The target was a DUF4286 domain-containing protein from an unclassified member of the Flavobacteriaceae. Its site consisted mainly of β-strands, together with neighboring loops.

Target sequence: MILYNITCNVEAAAEKNWLEWVDPQLQEWSKSENLKSTTLLQLKSNSPSDEVIYALQFHIADPDILQKFLTKEEPLIKEEINKKFGESVLHFSSQLQILKEYQ

Starting minibinder, 68 residues: MPKKVTITMRFENPDGSRITPTLTVIMKDPDDPDSLDKVRRRAARLFSVAAPDGVVPEETVKIAPINQ

Computed backbone of the complex, before any changes:
């Protein structure tokens, strides 16, 4: 299983609008046939900051499906973030191979 | 004047492997040093989430017109 991860630096002033937008958006994206699930994560911090770090995680079954996601869906996701938030939300993506999950 | 700002940071791990995260953002006024420095700090913090502790990256900042 592959984890496609978008890490986001969100200015504190934009955080309310970000959460109001991203929550329903992740729910809608999770309906895609290319995704097993989506997860919204916040990096916990002990220090006050003008920025908050979030992660948007997209769980993808295999590399063939990942290619479909990267071609059809991922550009639209990044375009929407850029259009709605500009420099208030900086982001970059990484791909992780899930090797094992333990219980 | 809005411009396209691309920030790239090259992290070299102790084993010689490299991670080179990059981001592009449209900034309203990247010619203002305080505004640019804030975005550079935020990018460094963002990229550090994925980077090894104690590795100082090589930073590249490109500022270009929006249609380049």
């Amino acid at each position: 299983m592959i984890l496609y991860n978008i890490t986001c630096n969100v200015e504190a002033a934009a955080e309310k609008n970000w959460l109001e937008w991203v929550d329903p958006q992740l729910q809608e994206w999770s309906k895609s046939e290319n995704l097993k699930s989506t997860t919204l994560l916040q990096l916990k911090s002990n220090s006050p900051s003008d920025e908050v770090i979030y992660a948007l995680q997209f769980h993808i079954a295999d590399p063939d499906i990942l290619q479909k996601f990267l071609t059809k869906e991922e550009p639209l996701i990044k375009e929407e973030i850029n259009k709605k938030f500009g420099e208030s939300v900086l982001h970059f993506s990484s791909q992780l191979q899930i090797l094992k999950e333990y219980q | 004047m809005p411009k396209k700002v691309t920030i790239t940071m090259r992290f070299e791990n102790p084993d010689g492997s490299r991670i080179t995260p990059t981001l592009t953002v449209i900034m309203k006024d990247p010619d203002d040093p305080d505004s640019l420095d804030k975005v550079r700090r935020r990018a460094a913090r963002l990229f550090s989430v994925a980077a090894p502790d104690g590795v100082v990256p090589e930073e590249t900042v490109k500022i270009a017109p929006i249609n380049q």

The site combined a hydrophobic patch, target Leu90 and Phe92, with polar and acidic residues, including target Asn9, Glu11, Glu51 and Glu87. The binder faced it with helix 1, strand 3 and adjacent loops. Each variant was made from the best binder so far, called the working design. All structures and mutational effects came from computational predictions, not measurements.

## Variant 1: L46A

Binder Leu46, in helix 1, lay against target Thr7, Cys8, Asn9, Leu90, His91 and Phe92. L46A was predicted to favor complex formation greatly and entered the working design. Alanine touched only target Phe92, but target Glu51 gained a salt bridge with binder Arg42 and packing with binder Arg45. The smaller side chain may have let the helix settle more comfortably.

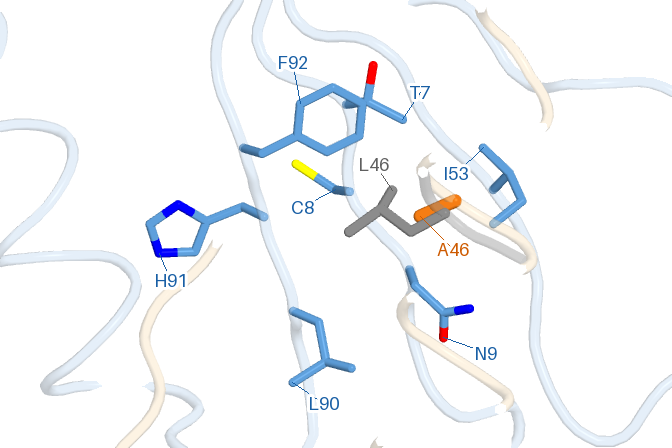
L46A beside target Asn9, Leu90 and Phe92, with the old side chain gray, the new one orange and target residues blue. In every panel, a dashed line is a polar contact in that particular model; the description keeps to bonds found in a majority of the models.

## Variant 2: K62R

Binder Lys62, in strand 4, had no lasting contact with the target. The K62R variant was predicted to bind about as strongly as the working design and was not kept. Arginine preserved the charge and likewise found no partner.

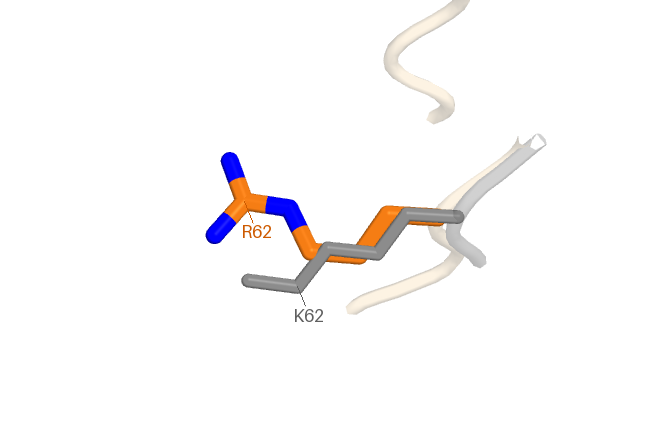
K62R, with no target residue close enough to draw.

## Variant 3: N67G

Binder Asn67 occupied a loop outside the interface. Modeling suggested that, upon N67G, the binder roughly retained its affinity. Glycine did not engage the target either, and the working design stood.

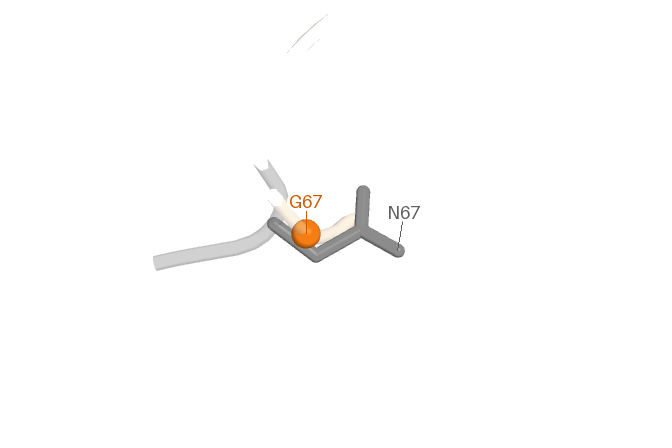
N67G, with no target residue nearby.

## Variant 4: T22F+A46W

Binder Thr22, in strand 3, grazed target Phe92, on which binder Ala46 rested. T22F+A46W was predicted to disfavor complex formation greatly and was discarded. The binder could not be placed reliably. Tryptophan may have overfilled a position suited to alanine, although Phe22 could also have contributed.

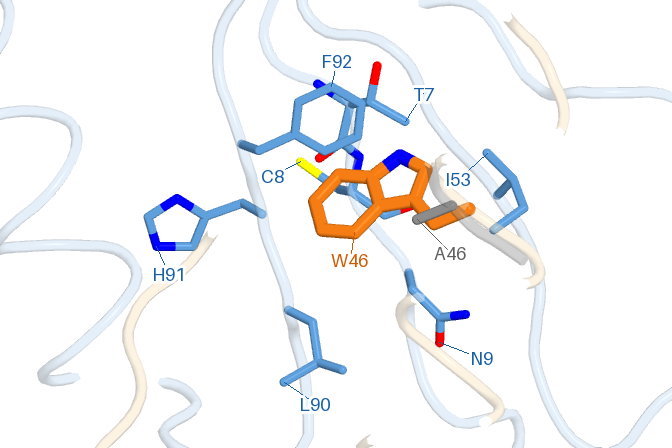
A46W, overlaid on the earlier design's pose, beside target Asn9, Leu90 and Phe92.

## Variant 5: K28R+A43L

Binder Lys28, in a loop, made a backbone hydrogen bond to target Glu87, while binder Ala43, in helix 1, brushed target Leu90. The K28R+A43L variant was predicted to bind far less strongly than the working design and was dropped. Its position on the target was uncertain. Since arginine can preserve a backbone bond, crowding by leucine seemed the likelier cause, but neither mutation was tested alone.

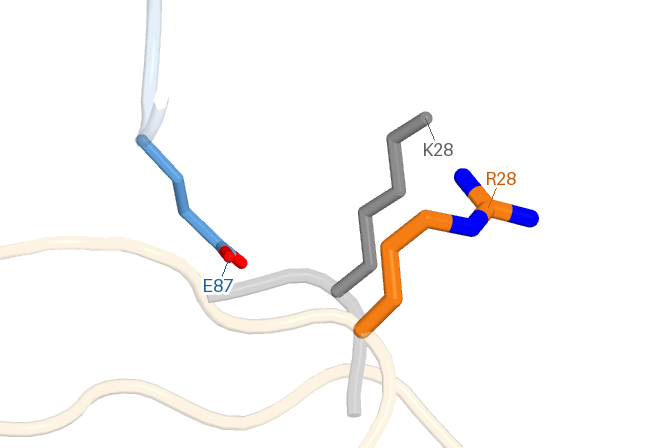
K28R beside target Glu87.

## Variant 6: V25W+R45V

Binder Val25, in strand 3, leaned on target Glu87 and Leu90. Binder Arg45, in helix 1, hydrogen-bonded to target Ser49 and the Glu51 backbone, formed a salt bridge with that glutamate and touched target Ile53. Modeling suggested that, upon V25W+R45V, the binder lost much affinity, so neither mutation was kept. No dependable complex emerged. Valine could not supply arginine's polar bonds, and tryptophan may have been too bulky.

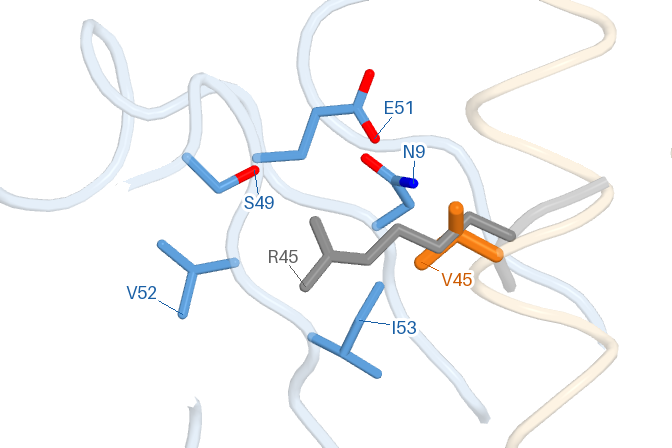
R45V beside target Ser49, Glu51 and Ile53.

## Variant 7: M27Q+F47M

Binder Met27, in strand 3, touched target Glu87, and binder Phe47, in helix 1, met target Phe92. M27Q+F47M was expected to disfavor complex formation strongly and was set aside. Both replacements kept their partners, and binder Leu23 gained packing against target Phe92, so the contacts did not explain the decline. Methionine may have fitted the target's ring less well than another aromatic ring did.

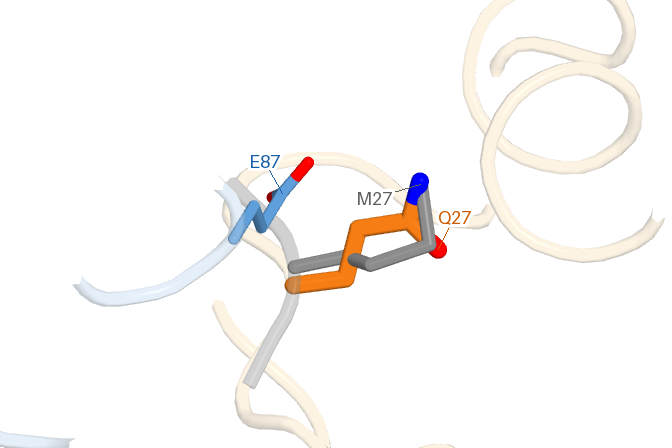
M27Q beside target Glu87.

## Variant 8: R18T+D37N

Neither binder Arg18, in strand 2, nor Asp37, in helix 1, consistently touched the target. The R18T+D37N variant was predicted to bind more strongly than the working design and replaced it. The new residues also stayed off the target, leaving the gain unexplained by contacts.

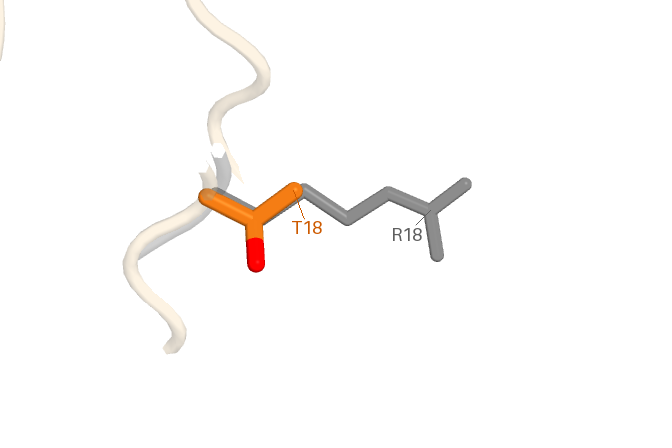
R18T, with no target residue within drawing range.

## Variant 9: K38Y+R42F

Binder Lys38 and Arg42, in helix 1, both formed salt bridges with target Glu11. Arg42 also hydrogen-bonded to target Asn9 and to the backbones of target Asn9, Glu87 and Ser88. Modeling suggested that, upon K38Y+R42F, affinity fell sharply, and the pair was rejected. No binding mode could be assigned with confidence. The uncharged aromatic side chains probably could not sustain this polar network.

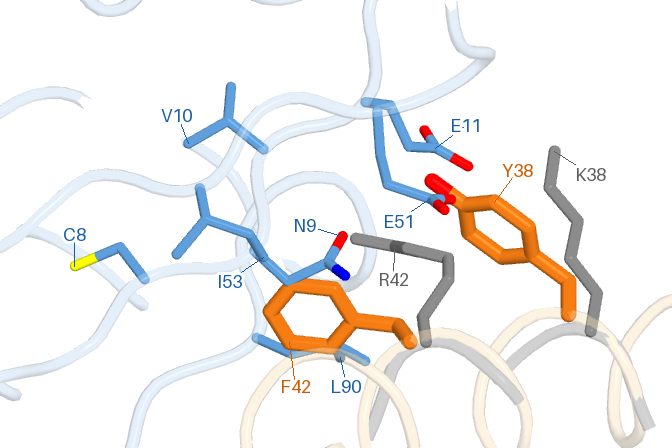
K38Y+R42F, overlaid on the earlier design's pose, beside target Asn9, Glu11 and Glu51.

## Variant 10: P57I+T60R

Binder Pro57 and Thr60 lay in strand 4, without stable target partners. P57I+T60R was predicted to favor complex formation, and both mutations joined the working design. Neither new residue engaged the target, so the benefit may have been indirect, perhaps because isoleucine suits a strand better than proline does.

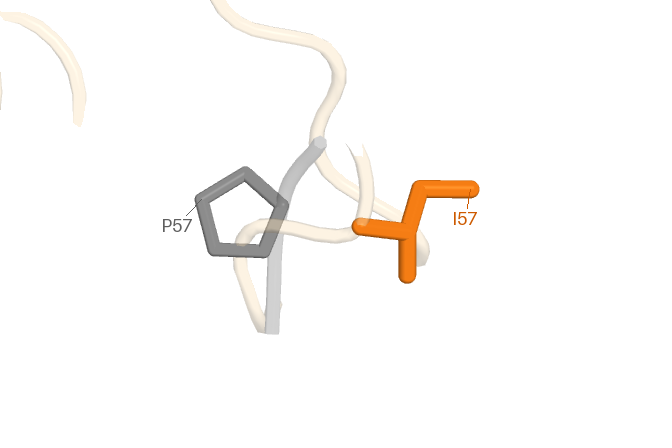
P57I, with no target residue in the vicinity.

## Variant 11: L23N+V25H

In strand 3, binder Leu23 skimmed target Leu90, His91 and Phe92, while binder Val25 rested on target Glu87 and Leu90. The L23N+V25H variant was predicted to bind far more weakly than the working design and was discarded. Its placement was unreliable, plausibly because polar side chains matched the hydrophobic patch poorly.

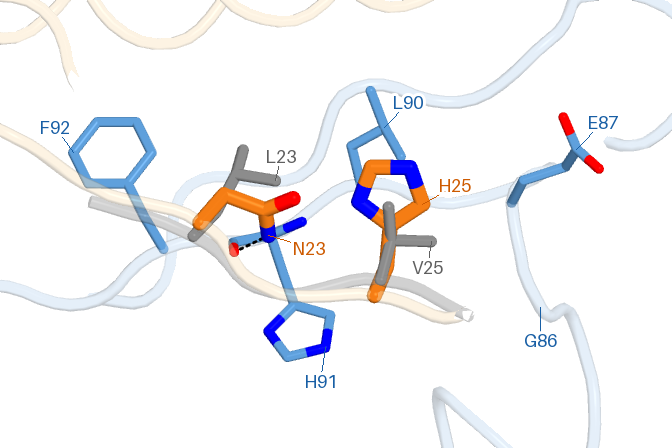
L23N+V25H beside target Glu87, Leu90 and Phe92.

## Variant 12: K38R+A46L

Binder Lys38 paired with target Glu11, and binder Ala46 touched target Phe92. Modeling suggested that, upon K38R+A46L, the binder lost affinity, so the working design stood. Leucine recovered its original broad contacts, but Arg38 had no steady partner. Binder Arg42 also lost a backbone hydrogen bond to target Asn9, and binder Arg45 lost its hydrogen bonds to target Ser49 and Glu51. Leucine's bulk may have shifted the helix.

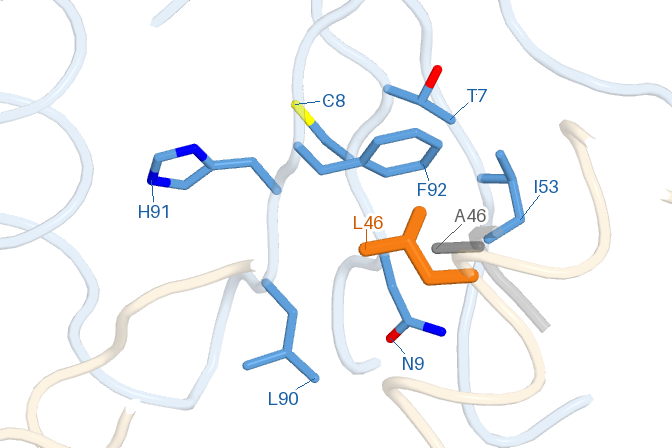
A46L beside target Thr7, Asn9 and Phe92.

## Variant 13: K38R

Binder Lys38, the salt-bridge partner of target Glu11, was next mutated alone. K38R was predicted to leave complex formation essentially unaffected and was not adopted. Arginine bridged to both target Glu11 and Asp50 without evident benefit. This pointed to A46L as the main liability in the preceding pair.

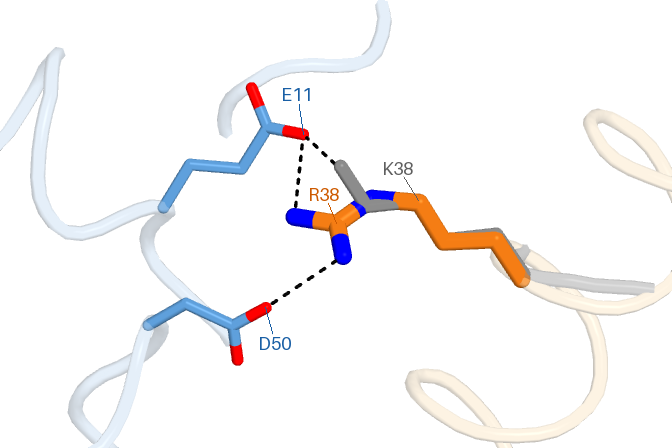
K38R beside target Glu11 and Asp50.

## Variant 14: R42F+R45A

Binder Arg42 bonded to target Asn9, Glu11, Glu87 and Ser88, and binder Arg45 to target Ser49 and Glu51. The R42F+R45A variant was expected to bind much less strongly than the working design and was dropped. The complex could not be modeled with confidence, probably because neither new side chain offered a charge or hydrogen-bond donor to this acidic surface.

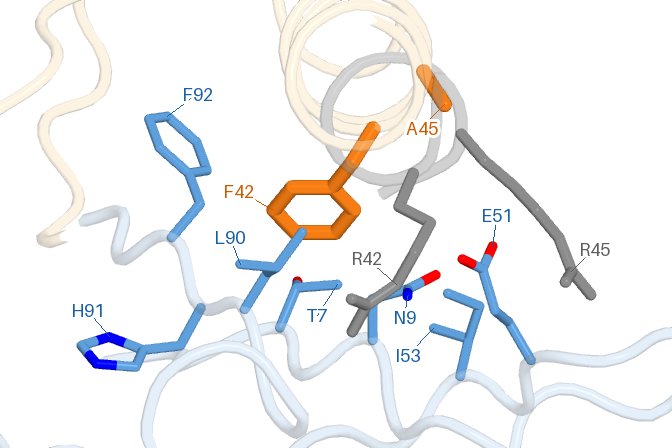
R42F+R45A beside target Asn9, Glu51 and Ile53.

## Variant 15: R42L+F47M

Besides its polar bonds, binder Arg42 lay against target Leu90, while binder Phe47 contacted target Phe92. Modeling suggested that, upon R42L+F47M, the binder suffered a large loss of affinity, and neither mutation was retained. No trustworthy arrangement was found. Leucine could offer packing but presumably could not compensate for arginine's hydrogen bonds and charge.

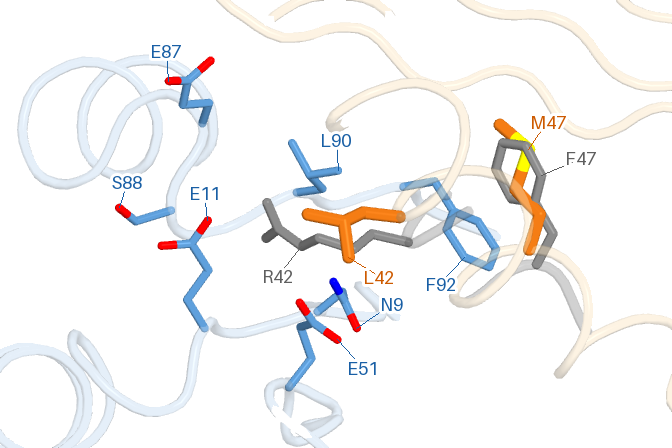
R42L+F47M beside target Asn9, Glu11, Leu90 and Phe92.

## Variant 16: K28R+F47M

Binder Lys28 made its backbone hydrogen bond to target Glu87, and binder Phe47 sat against target Phe92. K28R+F47M was predicted to disfavor complex formation and was rejected. Both contacts survived, leaving the cause unclear. Every variant containing F47M had declined, suggesting a preference for phenylalanine, although that mutation was never isolated.

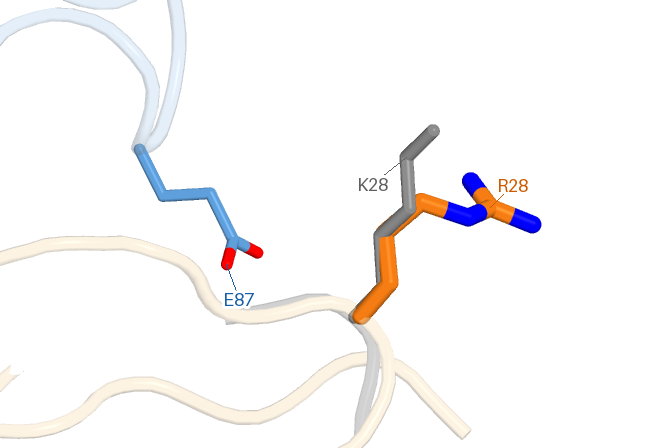
K28R next to target Glu87.

## Variant 17: N37A+A46L

In helix 1, binder Asn37 had no regular target partner, while Ala46 touched target Phe92. The N37A+A46L variant was predicted to bind less strongly than the working design and was not kept. Ala37 stayed off the target, and Leu46 again spread across the strands, while binder Arg45 lost contact with target Ile53. Bulk at position 46 again appeared to disturb a neighbor.

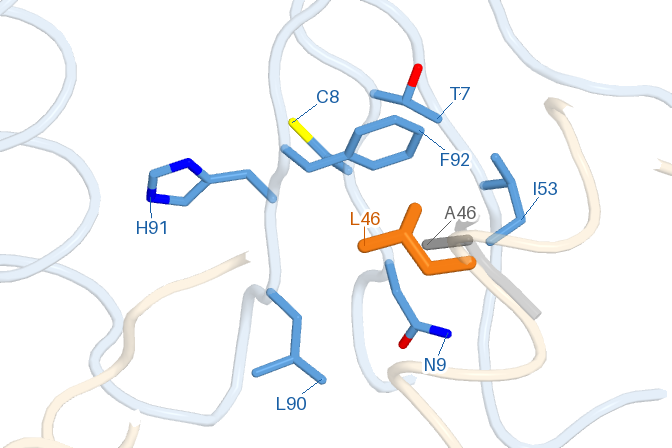
A46L beside target Asn9, Ile53 and Phe92.

## The final design

The best design carried R18T+D37N+L46A+P57I+T60R. It was predicted to bind far better than the starting design, with a confidently modeled interface.

Final sequence: MPKKVTITMRFENPDGSTITPTLTVIMKDPDDPDSLNKVRRRAARAFSVAAPDGVVIEERVKIAPINQ

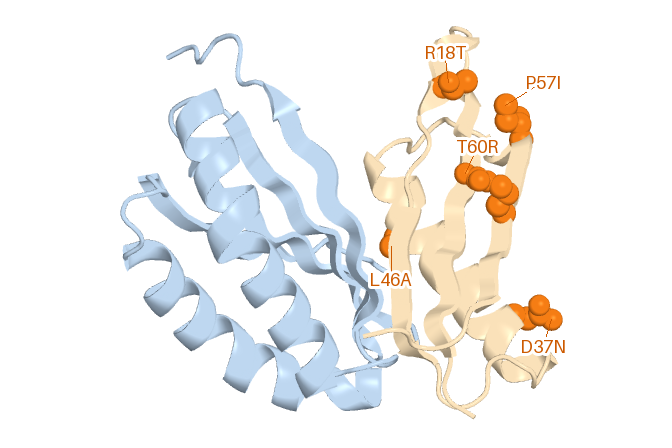
The final complex, with the target pale blue, the binder pale orange and side chains differing from the start as orange spheres.

The predictions favored a binder helix with positive side chains facing the target's acidic residues. Binder Arg42 served target Asn9, Glu11 and the Glu87–Ser88 backbone, binder Arg45 served target Ser49 and Glu51, and either lysine or arginine suited binder position 38. Target Leu90 and Phe92 were best covered by hydrophobic residues, namely binder Pro21, Val25, Val39, Phe47 and Ala50. The clearest preference was for a small alanine at binder position 46, even though leucine touched more of the target.

The predictions argued against bulk at binder position 46. On the weaker evidence of paired mutations, they also argued against replacing binder Arg42, Arg45 or Phe47, enlarging Val25 or Ala43, and making the hydrophobic face of strand 3 polar.